# Tuning a minibinder against a YceI-like protein

The target was a lipid/polyisoprenoid-binding YceI-like domain-containing protein from Cystobacterineae.

Target sequence: MMSLRSMIVQRVLFLWLFLGAPSVAFAEGFTLQGATKVSFTGKGPAGFKMVGTTEKLSLQDDGQSITFTVPLDSLDTGIELRNRHMKEKYLETGKFPQAVLVVKRSELLVPAKGETKSGQAKGMLTLHGATQEVVLQYRAERAADQTTKVTSQVKLNFKNFGVDVPSYMGVTVKPDIDVDVAFEVTQA

Starting 90-residue minibinder: NEREEQVRAVYRFMKRLIKKFRKLVERGKEPTLDKLEFILDVFESIYRFFMKNRGLFEKLIGREEAERLLEGIKEVYNQILRALRELESQ

Computed backbone of the complex, before any changes:
Amino acid sequence: MMSLRSMIVQRVLFLWLFLGAPSVAFAEGFTLQGATKVSFTGKGPAGFKMVGTTEKLSLQDDGQSITFTVPLDSLDTGIELRNRHMKEKYLETGKFPQAVLVVKRSELLVPAKGETKSGQAKGMLTLHGATQEVVLQYRAERAADQTTKVTSQVKLNFKNFGVDVPSYMGVTVKPDIDVDVAFEVTQA
Amino acid sequence: NEREEQVRAVYRFMKRLIKKFRKLVERGKEPTLDKLEFILDVFESIYRFFMKNRGLFEKLIGREEAERLLEGIKEVYNQILRALRELESQ
């Protein structure tokens, strides 16, 4: 049980820590601008490419890490039955509604005005209740108007995230997934 | 070329899959809802690919064989839909 004195001390310490925190301008972090595109490409039987896409990507930049979030129920394969299977049977989006990727800013080359940077970065991807390290290939091109265009490629294996792949009658879907991402950011 | 090789691979896959499904029906084996829905997705993918590439199918395997393939796809697709409706009515 907290006494009144203990409650006041706790509130004052919280305010002191909050006010004493460096006001390093992390508010100048990257903000999404314009359209986004995320594509998931798998290989089905007979060399079929199975593509799911979404235009729903969000980005949170706290100055040390950038967090990307994709609502998985927004994936569209162009086939309603496949969309339902992906959501209900494979990704289980009712239980695991989001894919979340966290990348440290120290892993990234940030282009200056008019500059293009390409590189490789490590990030932590949480998908289907599992968290795995992934490697991103990226290209960032900063225009003169402060807009930076980013493309990135990530290779995944759904089995590493506990995602079952279907197999029936000698038909199987490979667990290897290529992810392609395109978006634009500004830095306020 | 790469698209032609894909069409040939899909053609062989479609023939094999149609034959396997017909045998499954002959044996009277009742697949689960999950398996029926998975195979329905596969046949829909096949159908979409065939219709998008119909000209190339006709070039590579001939018009008559392409028509027979399409009729086989439609037959199996309808059989799957009937099986799904029967499961829903239970």

The site on the target had three parts. A loop running from P166 to V173 presented the hydrophobic side chains Y168, M169 and V171. A stretch of strand and loop offered P45, A46, G47 and F48, and a helical region placed L81 beside the polar and basic residues R82, R84, H85 and K89. The starting binder faced these surfaces with its first two helices.

All structures and binding effects described here were predicted by computation, and none was measured. Each mutant was compared with its parent, the best design up to that point.

## 1. L to V at position 24

The calculation favored L to V at position 24, in helix 1. Leucine had rested against the target's M169, whereas the shorter valine only grazed Y168 and M169. Elsewhere, binder V42 gained contact with target P45, and binder I39 lost contact with M169. These shifts did not clearly explain the gain. The mutant became the parent.

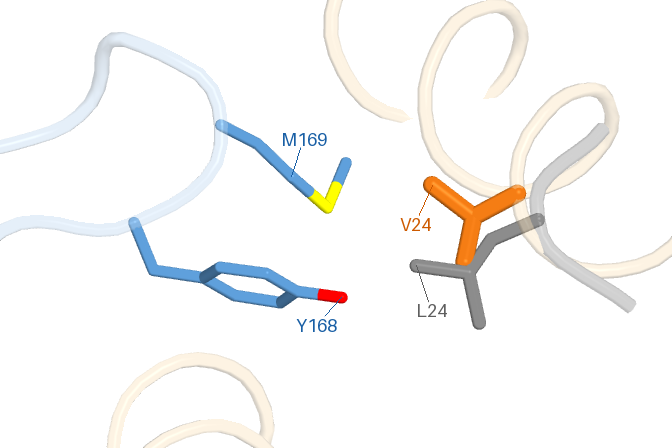
L to V at position 24 near target Y168 and M169, with the old side chain in gray, the new one in orange and target residues in blue. These views use one predicted model apiece and draw its polar contacts as dashes; the text goes by what most predictions agree on, which may be fewer bonds.

## 2. S to R at position 45 and R to W at position 48

Together, S to R at position 45 and R to W at position 48 were strongly disfavored. In the parent's helix 2, the serine had hydrogen-bonded to target R82 and the arginine had lain against target I79. The mutant could not be placed reliably on the target. Added bulk, or a positive charge near R82, may have been responsible, but neither substitution was tested alone.

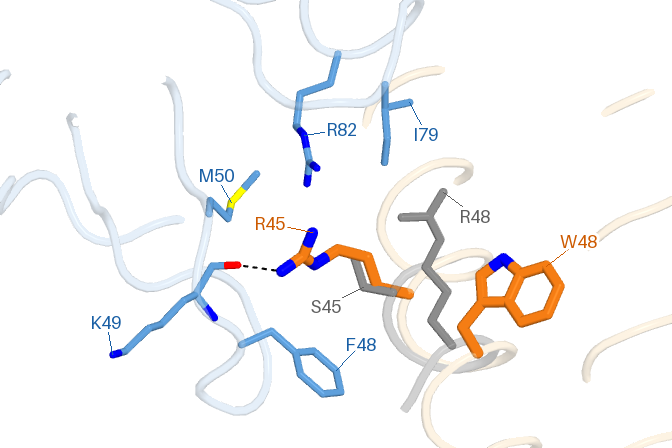
S to R at position 45 and R to W at position 48, with target F48, K49, M50, I79 and R82.

## 3. F to L at position 13 and F to W at position 21

Pairing F to L at position 13 with F to W at position 21, both in helix 1, was strongly favored by the calculation. Binder F13 had touched target P45, A46 and V171, of which leucine kept only P45. Tryptophan lay against target M169, as phenylalanine had.

Binder Q6 gained a hydrogen bond to the backbone of target A46, while binder A9 and L17 reached A46 and V171, respectively. Binder K20 lost its hydrogen bond to the M169 backbone. The helix may have settled better with its bulk redistributed, though neither substitution could be credited separately. Both were carried forward.

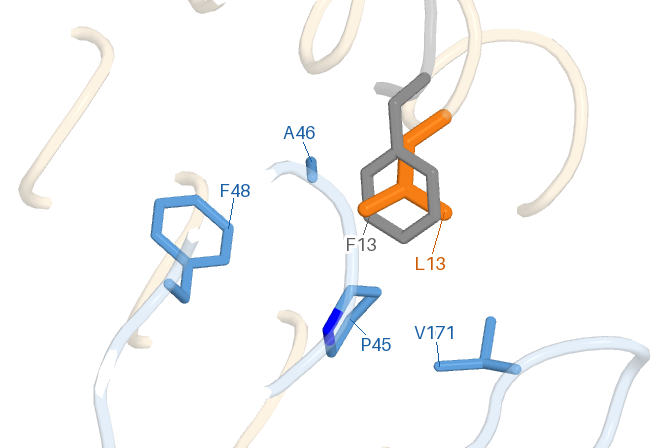
F to L at position 13, with target P45, A46, F48 and V171.

## 4. D to N at position 34

D to N at position 34, in helix 2, was neither favored nor disfavored. Aspartate had formed a salt bridge with target K89, and the neutral asparagine stayed against that lysine without pairing charges. The bridge therefore seemed to contribute little, as is common for ion pairs exposed to water. The parent kept D34.

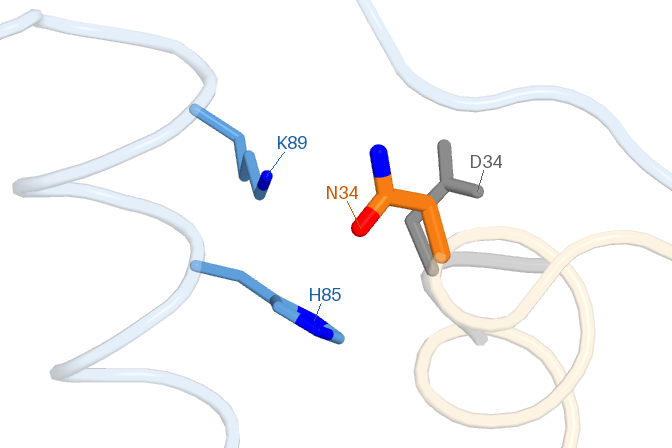
D to N at position 34, beside target H85 and K89.

## 5. K to I at position 35 and I to N at position 39

K to I at position 35, combined with I to N at position 39, was strongly disfavored by the calculation. Both original helix 2 residues had leaned on target Y168, and binder I39 also met target M169 and V171. No dependable bound arrangement emerged for the mutant. A polar amide facing this hydrophobic loop was a plausible cause, although the loss of lysine could also have mattered.

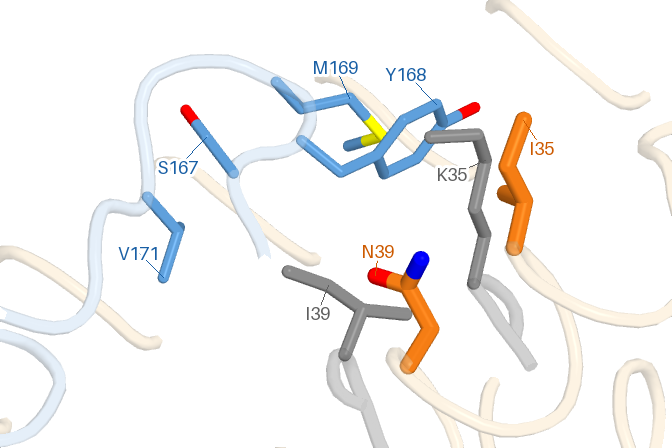
K to I at position 35 and I to N at position 39, with target S167, Y168, M169 and V171.

## 6. E to L at position 37

E to L at position 37, in helix 2, was heavily disfavored. Glutamate had lain against target L81 and H85, with a salt bridge to R84 and a hydrogen bond to H85. Leucine preserved the packing but could make neither polar interaction. Helix 1 contacts also shifted, and binder Q6 lost its hydrogen bond to target A46. Nonpolar contact alone appeared insufficient at this basic patch.

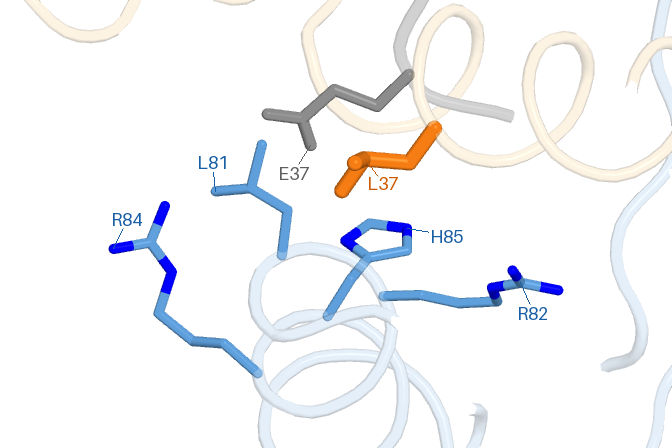
E to L at position 37, among target L81, R82, R84 and H85.

## 7. R to A at position 82

The calculation was indifferent to R to A at position 82 of the binder. Neither side chain made lasting contact with the target from this spot in helix 3, which probably explained the result. The substitution was not kept.

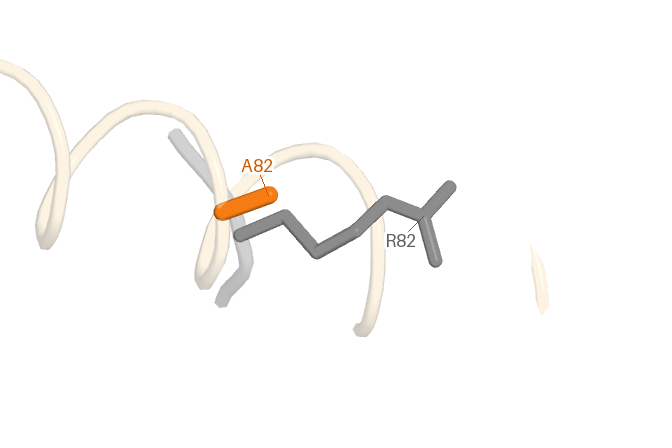
R to A at binder position 82, with no target residue near enough to be drawn.

## 8. D to S at position 34

With D to S at position 34, the prediction stayed about level. Serine gave up the salt bridge but still touched target K89, and it also met target H85, hydrogen-bonding to it through the binder backbone. Meanwhile, binder E37 lost its own hydrogen bond to H85. As with asparagine, the charge at position 34 looked dispensable. The parent was retained.

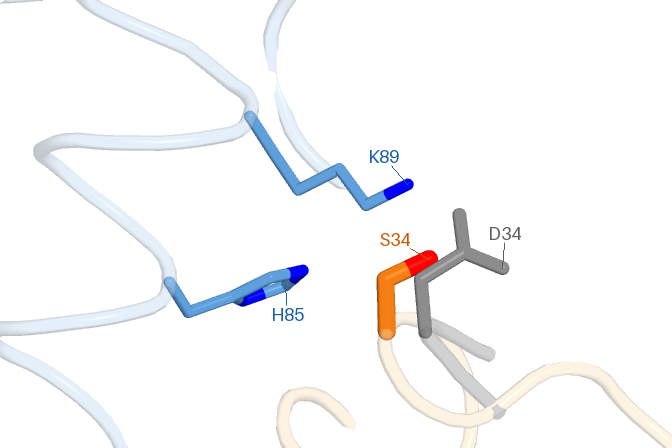
D to S at position 34, beside target H85 and K89.

## 9. F to R at position 38

F to R at position 38, in helix 2, was strongly disfavored by the calculation. The phenylalanine ring had nestled among target P166, S167, Y168, V171, T172 and V173. Arginine instead hydrogen-bonded to the backbone of P166 and V171, and binder L17 lost contact with V171. The new bonds apparently could not repay the loss of broad aromatic packing and the cost of placing a charge in largely nonpolar surroundings.

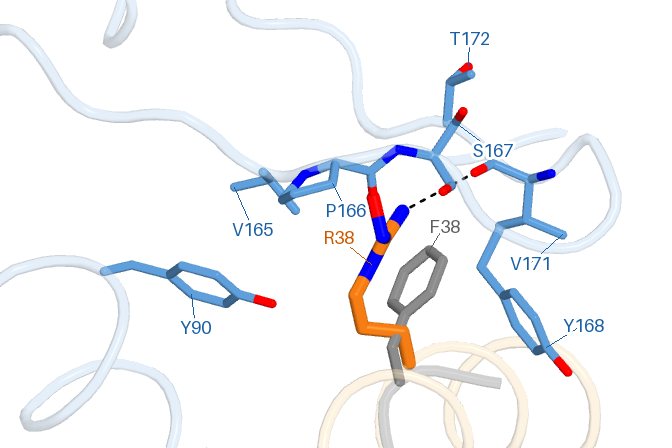
F to R at position 38, with target residues including P166, S167, Y168 and V171.

## 10. L to A at position 13

The calculation disfavored L to A at position 13. Leucine had sat against target P45, while alanine only brushed A46. Binder Q6 and A9 lost their contacts with A46, and binder I39 lost target V171. Although this position had done well without an aromatic ring in mutant 3, a methyl group seemed too small to keep helix 1 seated.

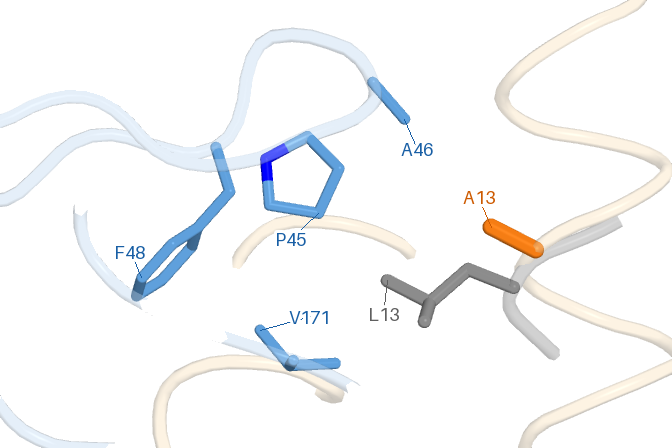
L to A at position 13, with target P45, A46, F48 and V171.

## 11. E to S at position 37 and I to M at position 39

The mutant carrying E to S at position 37 and I to M at position 39 was disfavored. Serine still touched target H85 but lost the hydrogen bond to it, the contact with L81 and the salt bridge to R84. Methionine retained isoleucine's target partners, Y168, M169 and V171, though binder V42 lost V171 and binder A9 lost target A46. Mutant 6 made the missing glutamate the likelier cause, without ruling out a cost from methionine.

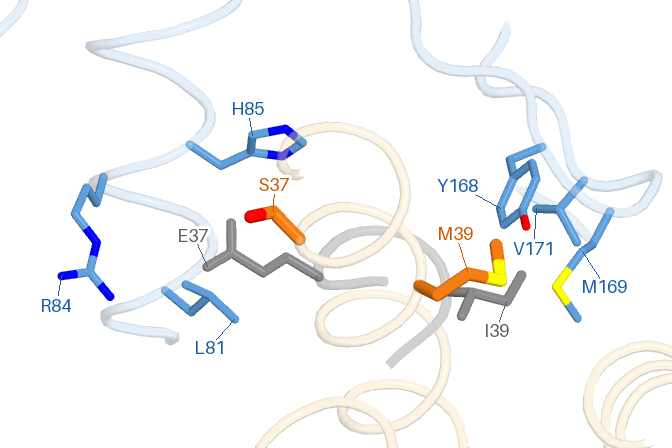
E to S at position 37 and I to M at position 39, with target L81, R84, H85, Y168, M169 and V171.

## 12. S to F at position 45

S to F at position 45 was favored by the calculation. In this parent, serine touched only target F48, whereas the phenylalanine ring extended across A46, G47 and F48. Binder F38 also reached F48 as binder V10 lost it, and binder E37 came against target R82 while losing its salt bridge to R84. Covering more nonpolar surface probably produced the gain. F45 was carried forward.

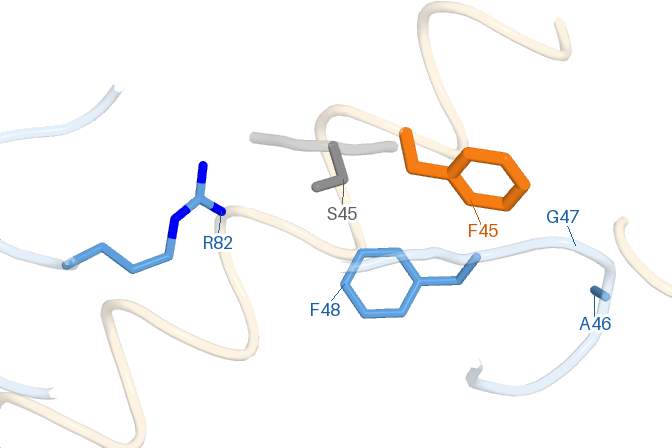
S to F at position 45, with target A46, G47, F48 and R82.

## 13. G to E at position 55

G to E at position 55 made no appreciable difference to the calculation. This part of helix 2 formed no persistent target contact with either residue, so the new charge presumably had no partner there. The parent kept glycine.

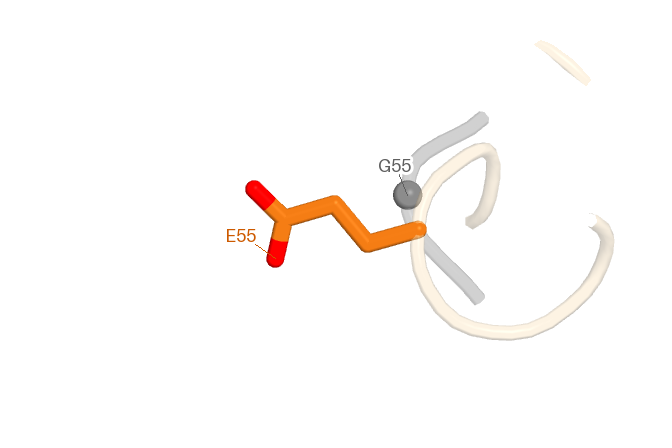
G to E at position 55, with no target residue within drawing range.

## 14. R to N at position 16

The calculation showed no preference for R to N at position 16, in helix 1. Arginine had only skimmed target G170, and asparagine made no stable contact, so there was apparently little to lose. The parent went unchanged.

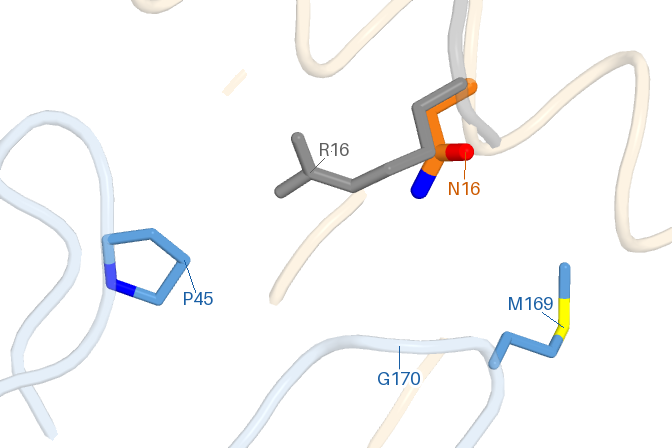
R to N at position 16, with target P45, M169 and G170.

## 15. A to I at position 9 and K to H at position 20

Combining A to I at position 9 with K to H at position 20 was roughly neutral. Both helix 1 positions kept their target partners, A46 for position 9 and M169 for position 20. Both may have been tolerant sites, although opposing effects could have cancelled. Neither substitution was kept.

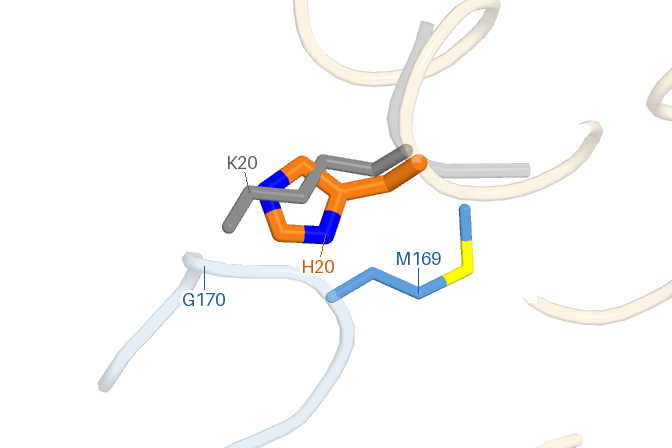
K to H at position 20, beside target M169 and G170.

## 16. D to G at position 41

The calculation favored D to G at position 41, in helix 2. Aspartate had contacted target F48 and formed a salt bridge with target R82, while glycine hardly reached either. Binder L84, in helix 3, gained contact with target L81.

The contacts did not readily explain the result, especially as glycine tends to destabilize helices. Removing a carboxylate beside the F48 ring may have relieved crowding or the cost of shedding water. The substitution was kept.

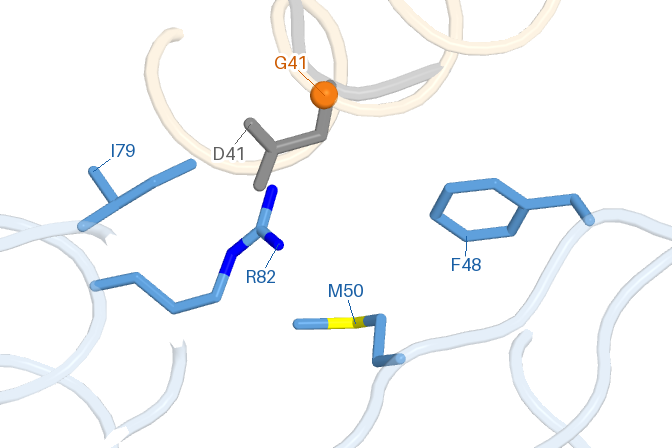
D to G at position 41, with target F48, M50, I79 and R82.

## The resulting design

Mutant 16 was the best design overall, and the calculation strongly favored it over the start. It carried F to L at position 13, F to W at position 21, L to V at position 24, D to G at position 41 and S to F at position 45.

Final sequence: NEREEQVRAVYRLMKRLIKKWRKVVERGKEPTLDKLEFILGVFEFIYRFFMKNRGLFEKLIGREEAERLLEGIKEVYNQILRALRELESQ

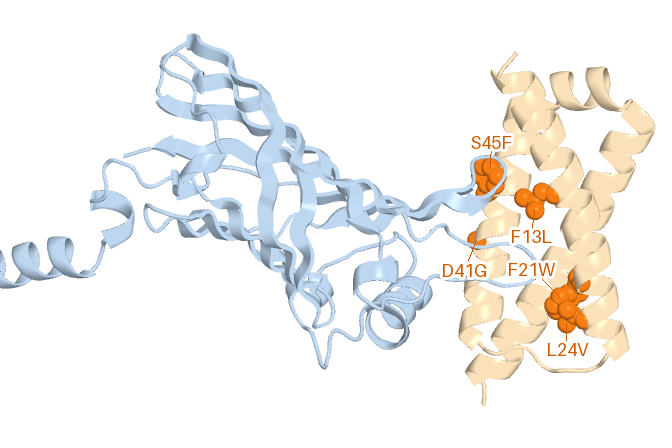
The whole final complex, with the target in pale blue, the binder in pale orange and the side chains that differ from the start as orange spheres.

## What the predictions favored against this target

Helix 2 carried most of the modelled interface. The predictions favored an aromatic ring at position 38 and a hydrophobic residue such as isoleucine at 39, both against the target's Y168 to V171 loop. They also favored phenylalanine at 45 over target A46 to F48, and glycine over aspartate at 41. Glutamate was preferred at 37, where it ended up salt-bridged to target R82 and hydrogen-bonded to H85.

On helix 1, the favored combination was leucine at 13 with tryptophan at 21, the latter against target M169, plus the compact valine at 24. Positions 16, 34, 55 and 82 tolerated the substitutions tried, as did 9 and 20 together.

The changes to avoid, by these predictions, were arginine at 38, loss of the glutamate at 37 and alanine at 13, along with the pairs of isoleucine at 35 with asparagine at 39, and arginine at 45 with tryptophan at 48.